Antibody Fv variants against an Xcc1710-like domain-containing protein

The target was an Xcc1710-like domain-containing protein from Pseudomonadota, possibly just one domain of it. The site was a mostly helical surface with some adjoining loops.

Target sequence: MKLHLHSDAGQPLFTGYGADHVLINDRRYESGLLLTPAGVEPAPWADARFETLVAAHFEWIAGHDLDILLFGTGTRLRFPHPALTRALVEARIGLEVMDIGALCRTYNILAGEGRQVGAAVLIEAG

Starting Fv: VH: QVQLVQSGAEVKKPGASVKVSCKAFGYTFTKYIMHWVRQAPGQGLEWVGWIIPSKGLTNYAQKFQGRVTMTRDTSISTAYMELSRLRSDDTAVYYCARGDLSKGRLDIWGQGTMVTVSS VL: DIQMTQSPSSVSASVGDRVTIACRASESVIIFANWYQQRPGKAPQLLIYAASNLQSGVPSRFSGSGSGTDFTLTINSLQPEDFATYYCQQEYVPPYTFGGGTKLEIK

In silico complex, binder last:
């Protein structure tokens, strides 16, 4: 899926997605990652499946300077057990869970508004 | 080489406080979580809590809420654990241990700090 | 909180024996159980992570297995240096609780 964008120059935004990848500024990524306005970061869940997510993944996110985390569960919507995400509550980071299409569109809107938003991308290809 | 070096043994009276330090070497201190684990003489391991060094965010086991404070100084790559209102059953070796971000495992441990609370 | 129950609390065995230590979680921790070795007077050392993965530098006579609530550490061909206490731990969700330990004594 290609995304139509109204973006500021140089800001990292999603430009497409599929079942096994995302495109960020037209670059292809095939493993789980974190996207923030500062750029793409390798994530500790890079090779994880939804069922193998642990609290430590969200503890890592909680160390970032974010107001909002968009958590993408891939091609279908799934909800992490609340015990996994307690570190985000402690850090006062709002959590929104969504599928990959909603994630890409919502991130681009919020980042374009200058919000302190992160997109945690889960890719379960293979 | 990656290692954690802790402050020396302490002897305290009941009601006092103790502050143990843990200095990190050989890795980026702010990229890992620091855990604290204690072990009373002849007993098993007990998780005390963690600190996320980049933001100073903490999480303590319920048993220690209100008595433990974990802090850090990122300029010297050092974590601290302070335990107040000490009792004789706080006598233990206190370890710091690094949390590996990808697997949530405690892969590097400090040498331990013996804290003795004598009444 | 997730409780980790280890058995046996102690075991005596001879050099060359195969030893098995069990750990049960009060709730599923999927595969997120670790095993640590603690030699007398020393800090614990990680042996096994995520149920079955050998930490770098750990001898291949150590193995781990299990999922859900039931986990096992196995030592094949026990060596004199394996005299130690062994702890399981869950690292699925905090508090990251440990088992009560199993003391391995060599006859």
């Amino acid at each position: 899926m290609k995304l139509h964008l109204h973006s500021d120059a140089g800001q990292p935004l999603f430009t497409g997605y599929g079942a096994d990848h995302v495109l960020i500024n037209d670059r292809r990524y095939e493993s789980g990652l974190l996207l923030t306005p500062a750029g793409v970061e390798p994530a500790p869940w890079a090779d994880a499946r939804f069922e193998t997510l642990v609290a430590a993944h969200f503890e890592w996110i909680a160390g970032h300077d974010l107001d909002i985390l968009l958590f993408g569960t891939g091609t279908r919507l799934r909800f992490p057990h609340p015990a996994l995400t307690r570190a985000l509550v402690e850090a006062r980071i709002g959590l929104e869970v969504m599928d990959i299409g909603a994630l890409c569109r919502t991130y681009n809107i919020l980042a374009g508004e200058g919000r302190q938003v992160g997109a945690a991308v889960l890719i379960e290809a293979g | 080489q990656v290692q954690l070096v802790q402050s020396g043994a302490e002897v305290k009276k009941p009601g006092a406080s103790v502050k143990v330090s843990c200095k990190a070497f050989g890795y980026t201190f702010t990229k890992y979580i620091m855990h604290w684990v204690r072990q009373a003489p002849g007993q098993g391991l007990e998780w005390v809590g963690w600190i996320i060094p980049s933001k100073g965010l903490t999480n303590y086991a319920q048993k220690f809420q209100g008595r433990v404070t974990m802090t850090r100084d990122t300029s010297i790559s050092t974590a601290y654990m302070e335990l107040s209102r000490l009792r004789s059953d706080d006598t233990a070796v206190y370890y710091c241990a690094r949390g590996d971000l990808s697997k949530g495992r405690l892969d590097i441990w400090g040498q331990g700090t013996m804290v003795t609370v004598s009444s | 909180d997730i409780q980790m129950t280890q058995s046996p609390s102690s075991v005596s065995a001879s050099v060359g024996d195969r030893v098995t230590i069990a750990c049960r979680a009060s709730e599923s921790v999927i595969i997120f159980a670790n095993w640590y070795q603690q030699r007398p007077g020393k800090a614990p050392q990680l042996l096994i992570y995520a149920a079955s993965n050998l930490q770098s530098g750990v001898p291949s006579r150590f193995s781990g297995s299990g999922s859900g609530t039931d986990f096992t550490l196995t030592i094949n061909s026990l060596q004199p240096e394996d005299f130690a206490t062994y702890y399981c731990q869950q690292e699925y969700v905090p508090p990251y609780t440990f088992g009560g330990g199993t003391k391995l004594e060599i006859k």

Numbering is sequential along each chain, with no antibody scheme applied. Every structure and outcome here was computed, and none has been tested at the bench.

In the starting model, heavy I33, W50 and I52 and light Y96 surrounded target E59. Heavy CDR2 also reached target A62 through H64, heavy L101 lay against target W60, and the light chain covered the area around target V54 and L84. Each mutant was compared with the parent, meaning the best design at that point.

1. Heavy G99L was predicted to improve binding. The CDR3 glycine had made no consistent contact, while leucine just grazed target A56. So light a touch hardly explains the gain, though the side chain may also have filled space or restrained the loop. This mutant became the parent.

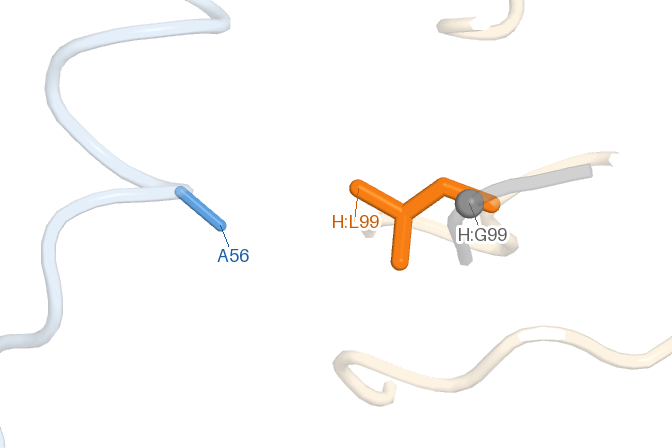
Heavy G99L beside target A56, with the old side chain in gray, the new one in orange and the target in blue. Here and below, any dashes link polar atoms that lie close in one sampled model; the description keeps to bonds found in a majority of the models.

2. Light Y96Q was far inferior by the score. The CDR3 tyrosine had rested against target E59 and hydrogen bonded to it. Glutamine can also donate a hydrogen bond, but it is shorter and more flexible, and this complex could not be modelled reliably.

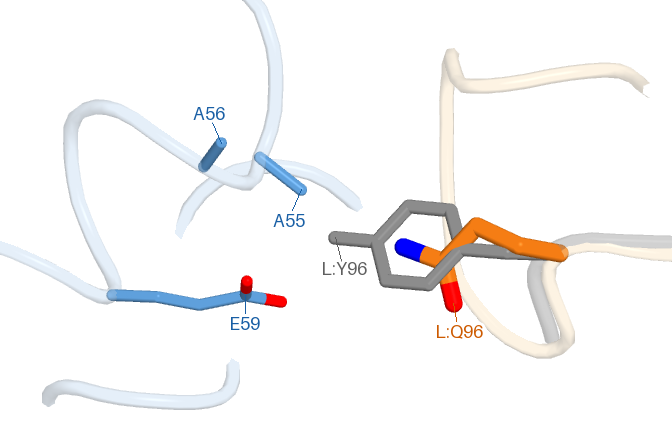
Light Y96Q with target A55, A56 and E59.

3. With light P94H, predicted affinity fell sharply. Proline had only brushed target A55 and E59, and the mutant's placement was uncertain. Those contacts explain little; perhaps proline held light CDR3 in shape, or histidine was too bulky.

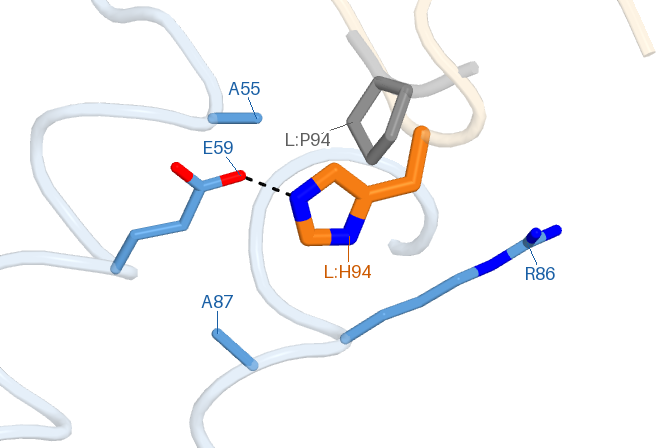
Light P94H near target A55, E59, R86 and A87.

4. Heavy L57D was predicted to impair binding severely. In the parent, this CDR2 leucine leaned on target E90 and A91. No dependable complex emerged for the mutant, but aspartate would remove nonpolar surface and bring a negative charge near target E90, both plausible penalties.

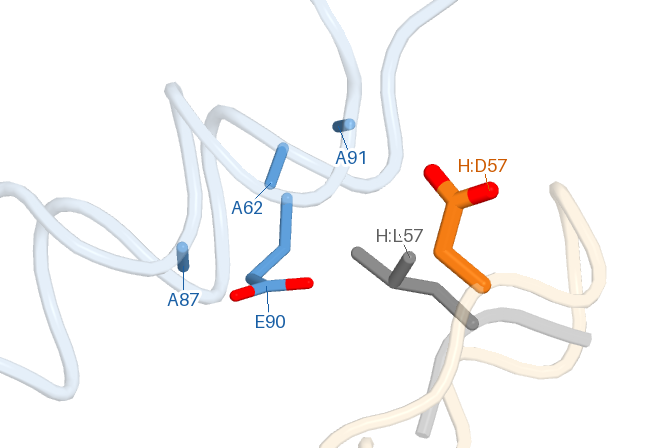
Heavy L57D with target A62, A87, E90 and A91.

5. Light Y96F scored as far inferior to the parent. Phenylalanine kept the ring but lacked the hydroxyl that had bonded to target E59, and the binding mode became uncertain. That suggested the hydroxyl mattered in this parent.

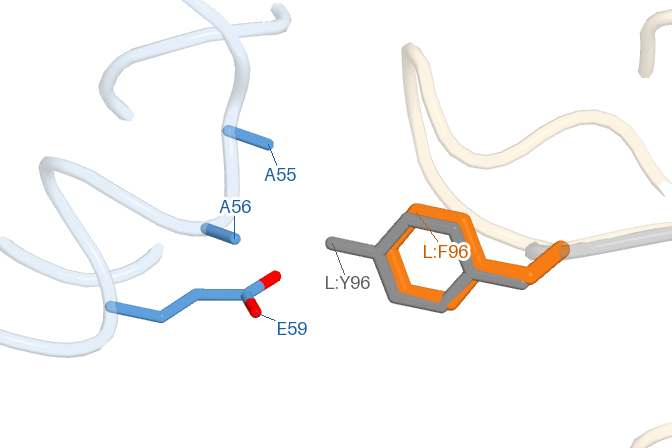
Light Y96F laid onto the parent's pose, with target A55, A56 and E59.

6. Heavy G104V raised predicted affinity by a large margin. Glycine had offered no lasting contact, whereas valine settled against target V54, a residue the light chain also touched. Covering more of that hydrophobic side chain probably helped, as might a stiffer heavy CDR3. The parent now carried heavy G99L/G104V.

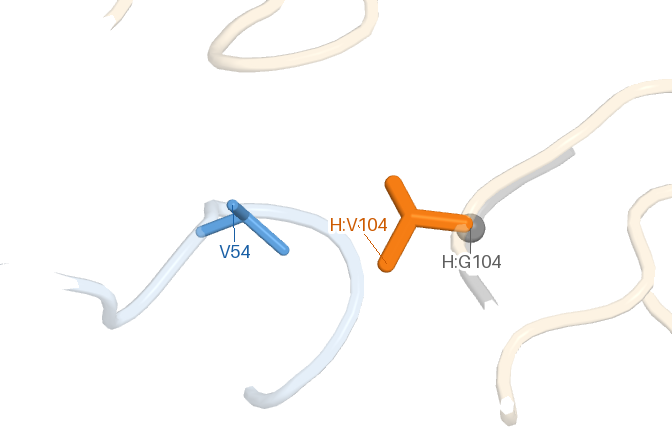
Heavy G104V beside target V54.

7. For light Y92I, predicted affinity fell steeply. Isoleucine preserved the contact with target V54 and the backbone-to-backbone hydrogen bond with target A55, but lost tyrosine's contact with target L84. Heavy L101 also came away from target H57. The shorter, branched residue apparently could not span both hydrophobic side chains.

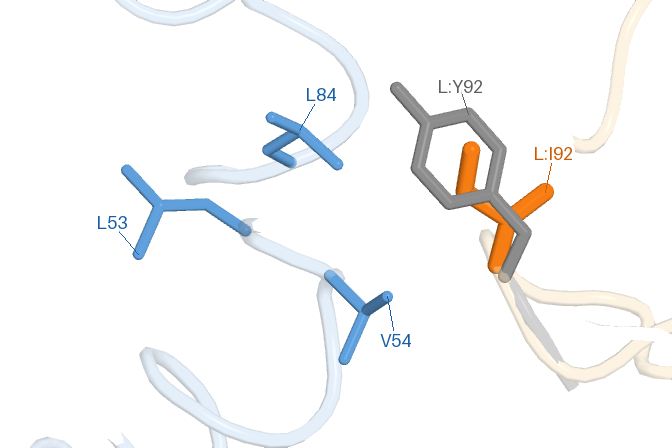
Light Y92I with target L53, V54 and L84.

8. Light Y96I was predicted to impair binding greatly. Tyrosine's hydrogen bond and packing with target E59 disappeared, and isoleucine found no regular partner. A purely aliphatic side chain has little to offer a carboxylate.

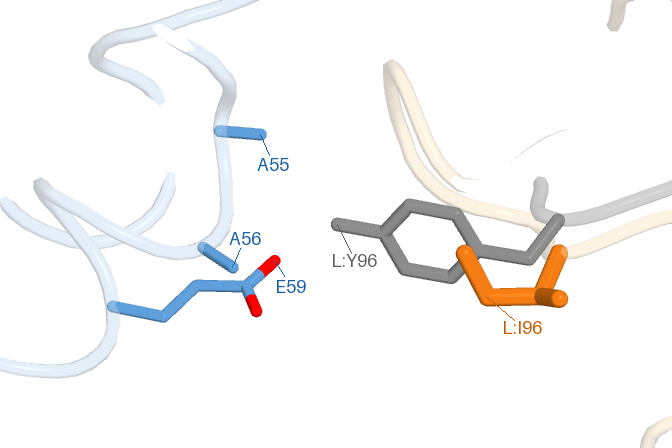
Light Y96I near target A55, A56 and E59.

9. By the score, light Y96W was far inferior. The mutant gave no trustworthy structure to compare with tyrosine's hold on target E59. Tryptophan has both a ring and a donor, so its bulk or the position of that donor may have been the problem.

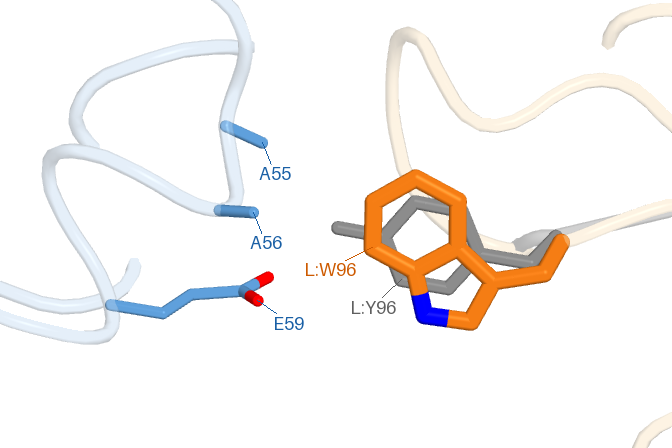
Light Y96W alongside target A55, A56 and E59.

10. Light Y92M lowered predicted affinity. Like isoleucine, methionine retained target V54 and the backbone bond to target A55 while giving up target L84. Elsewhere, heavy L101 lost target H57 and light V93 lost target A55. The penalty was milder than for isoleucine, possibly because an unbranched chain fitted more easily.

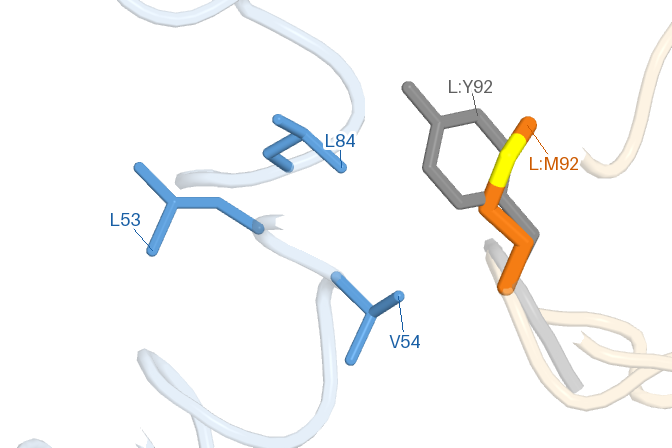
Light Y92M with target L53, V54 and L84.

11. Heavy K55E brought a large fall in predicted affinity. The CDR2 lysine had hydrogen bonded to the backbone of target A62 and H64 while lying across target G63. The mutant could not be placed with confidence. Backbone carbonyls at the end of a helix suit a positively charged donor, so glutamate was probably a poor match.

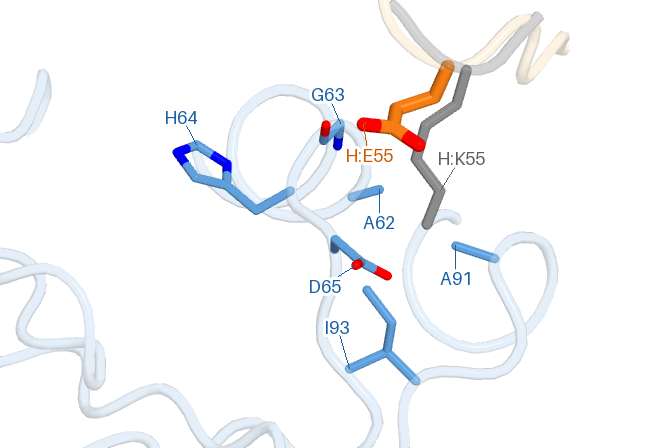
Heavy K55E laid onto the parent's pose, with target A62, G63, H64, D65, A91 and I93.

12. Heavy L101V was superior by the score. Valine touched the same target residues as leucine, namely P44, A56, H57 and W60, and neighboring heavy S102 gained a contact with target P44. The smaller side chain may have let CDR3 sit more snugly. Heavy G99L/L101V/G104V went forward as the parent.

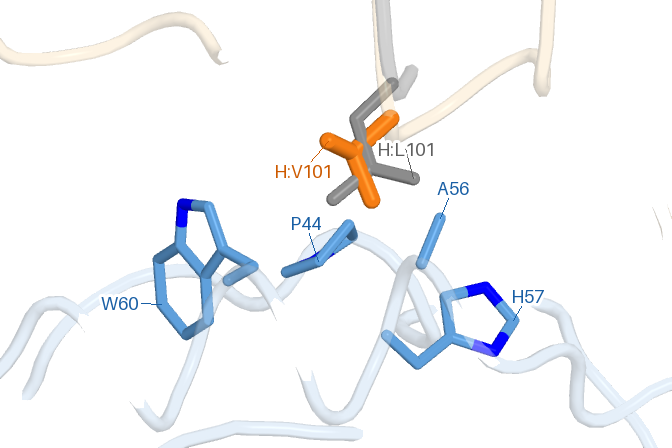
Heavy L101V with target P44, A56, H57 and W60.

13. Light I30S left predicted affinity about the same. The CDR1 isoleucine had skimmed target E51, and serine hydrogen bonded to that residue's backbone, but light Y92 lost its contact with target V54. The gain and loss may have cancelled, and the parent was kept.

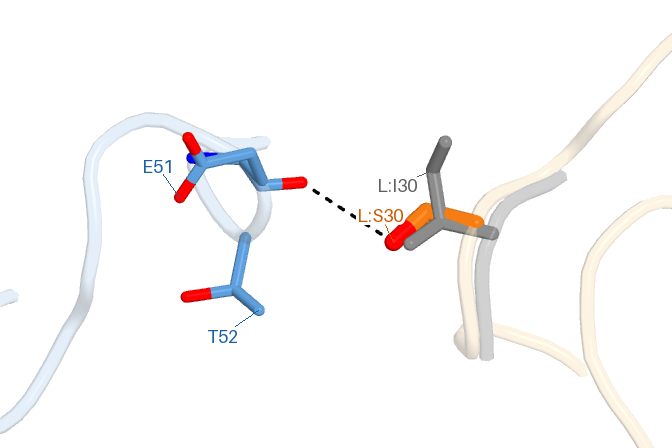
Light I30S near target E51 and T52.

14. Light V93D was predicted to impair binding. Valine had sat against target A83, while aspartate made only glancing contact with target A55, A83 and L84. These nonpolar side chains would do little to compensate a charge partly removed from water.

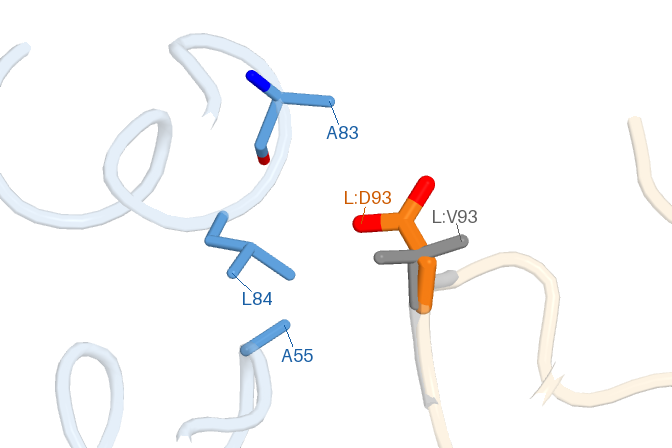
Light V93D with target A55, A83 and L84.

15. Heavy L99F was roughly level with the parent by the score. Phenylalanine made fuller contact with target A56 than leucine had, yet the added surface brought no evident benefit. Leucine stayed.

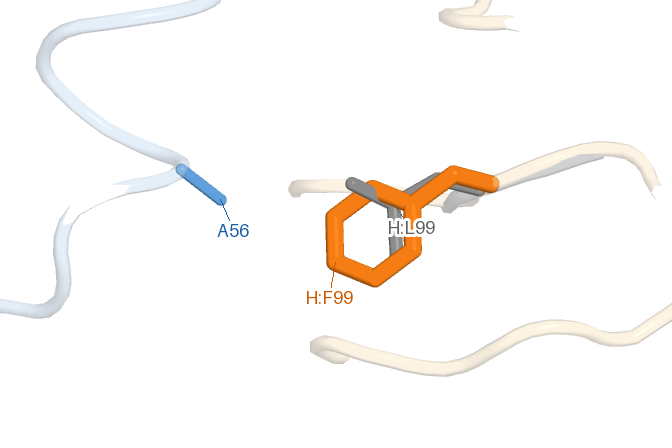
Heavy L99F beside target A56.

16. With light Y96N, predicted affinity hardly changed. Asparagine gave up tyrosine's hydrogen bond and packing with target E59 and formed nothing persistent in their place, so the contacts do not explain the tolerance. A small polar residue may have been acceptable here, or heavy L101V, absent from the earlier light Y96 mutants, may have made the interface more forgiving. Tyrosine was retained.

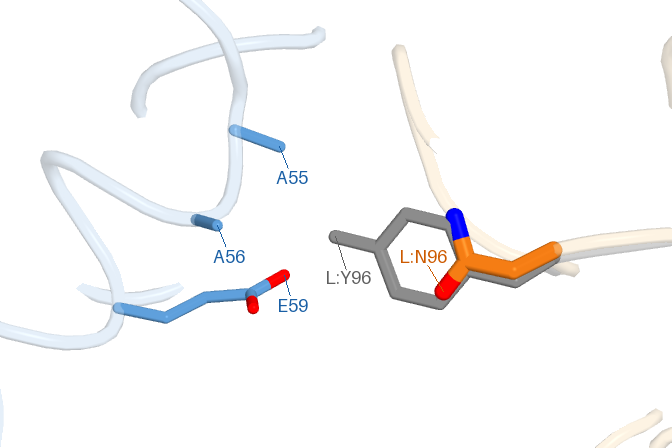
Light Y96N with target A55, A56 and E59.

17. Light Y96H was predicted to leave binding essentially unchanged. Histidine did not maintain tyrosine's contacts with target E59, and heavy L57 also lost target A91. The tyrosine hydrogen bond therefore seemed dispensable in this parent. Because no substitution here was tried on more than one parent, the effects of side chain and background could not be separated. The mutation was not carried forward.

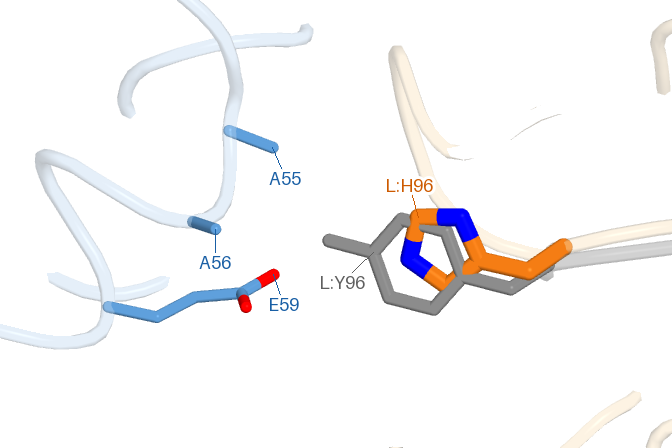
Light Y96H near target A55, A56 and E59.

The best design overall was heavy G99L/L101V/G104V, with the light chain unchanged. It was far superior to the start by the score, and its interface was predicted with confidence.

Final Fv: VH: QVQLVQSGAEVKKPGASVKVSCKAFGYTFTKYIMHWVRQAPGQGLEWVGWIIPSKGLTNYAQKFQGRVTMTRDTSISTAYMELSRLRSDDTAVYYCARLDVSKVRLDIWGQGTMVTVSS VL: DIQMTQSPSSVSASVGDRVTIACRASESVIIFANWYQQRPGKAPQLLIYAASNLQSGVPSRFSGSGSGTDFTLTINSLQPEDFATYYCQQEYVPPYTFGGGTKLEIK

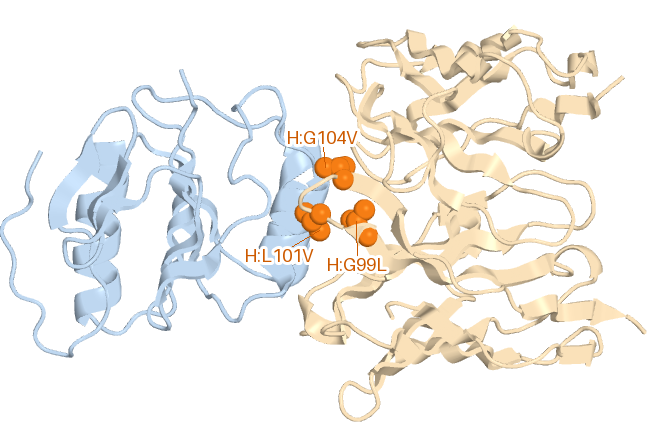
The whole final complex, with the target in pale blue, the Fv in pale orange and the side chains of heavy G99L/L101V/G104V as orange spheres.

For this target, the predictions favored hydrophobic side chains in heavy CDR3. Valine at heavy 104, against target V54, gave the largest gain. Valine was preferred to leucine at heavy 101, facing target P44, A56, H57 and W60, while leucine and phenylalanine served about equally at heavy 99.

They also favored keeping lysine at heavy 55 for the target backbone at A62 and H64, leucine at heavy 57 near target E90 and A91, and valine at light 93 against target A83. Acidic replacements were disfavored at all three. Light 92 did best with a tyrosine that reached both target V54 and L84, and light 94 did much better with proline than histidine.

Target E59 remained surrounded by heavy I33, W50 and I52, which were never varied, and by light Y96. Tyrosine was the safest predicted choice at light 96: asparagine and histidine matched it in the final background, while glutamine, phenylalanine, isoleucine and tryptophan were strongly disfavored in earlier ones.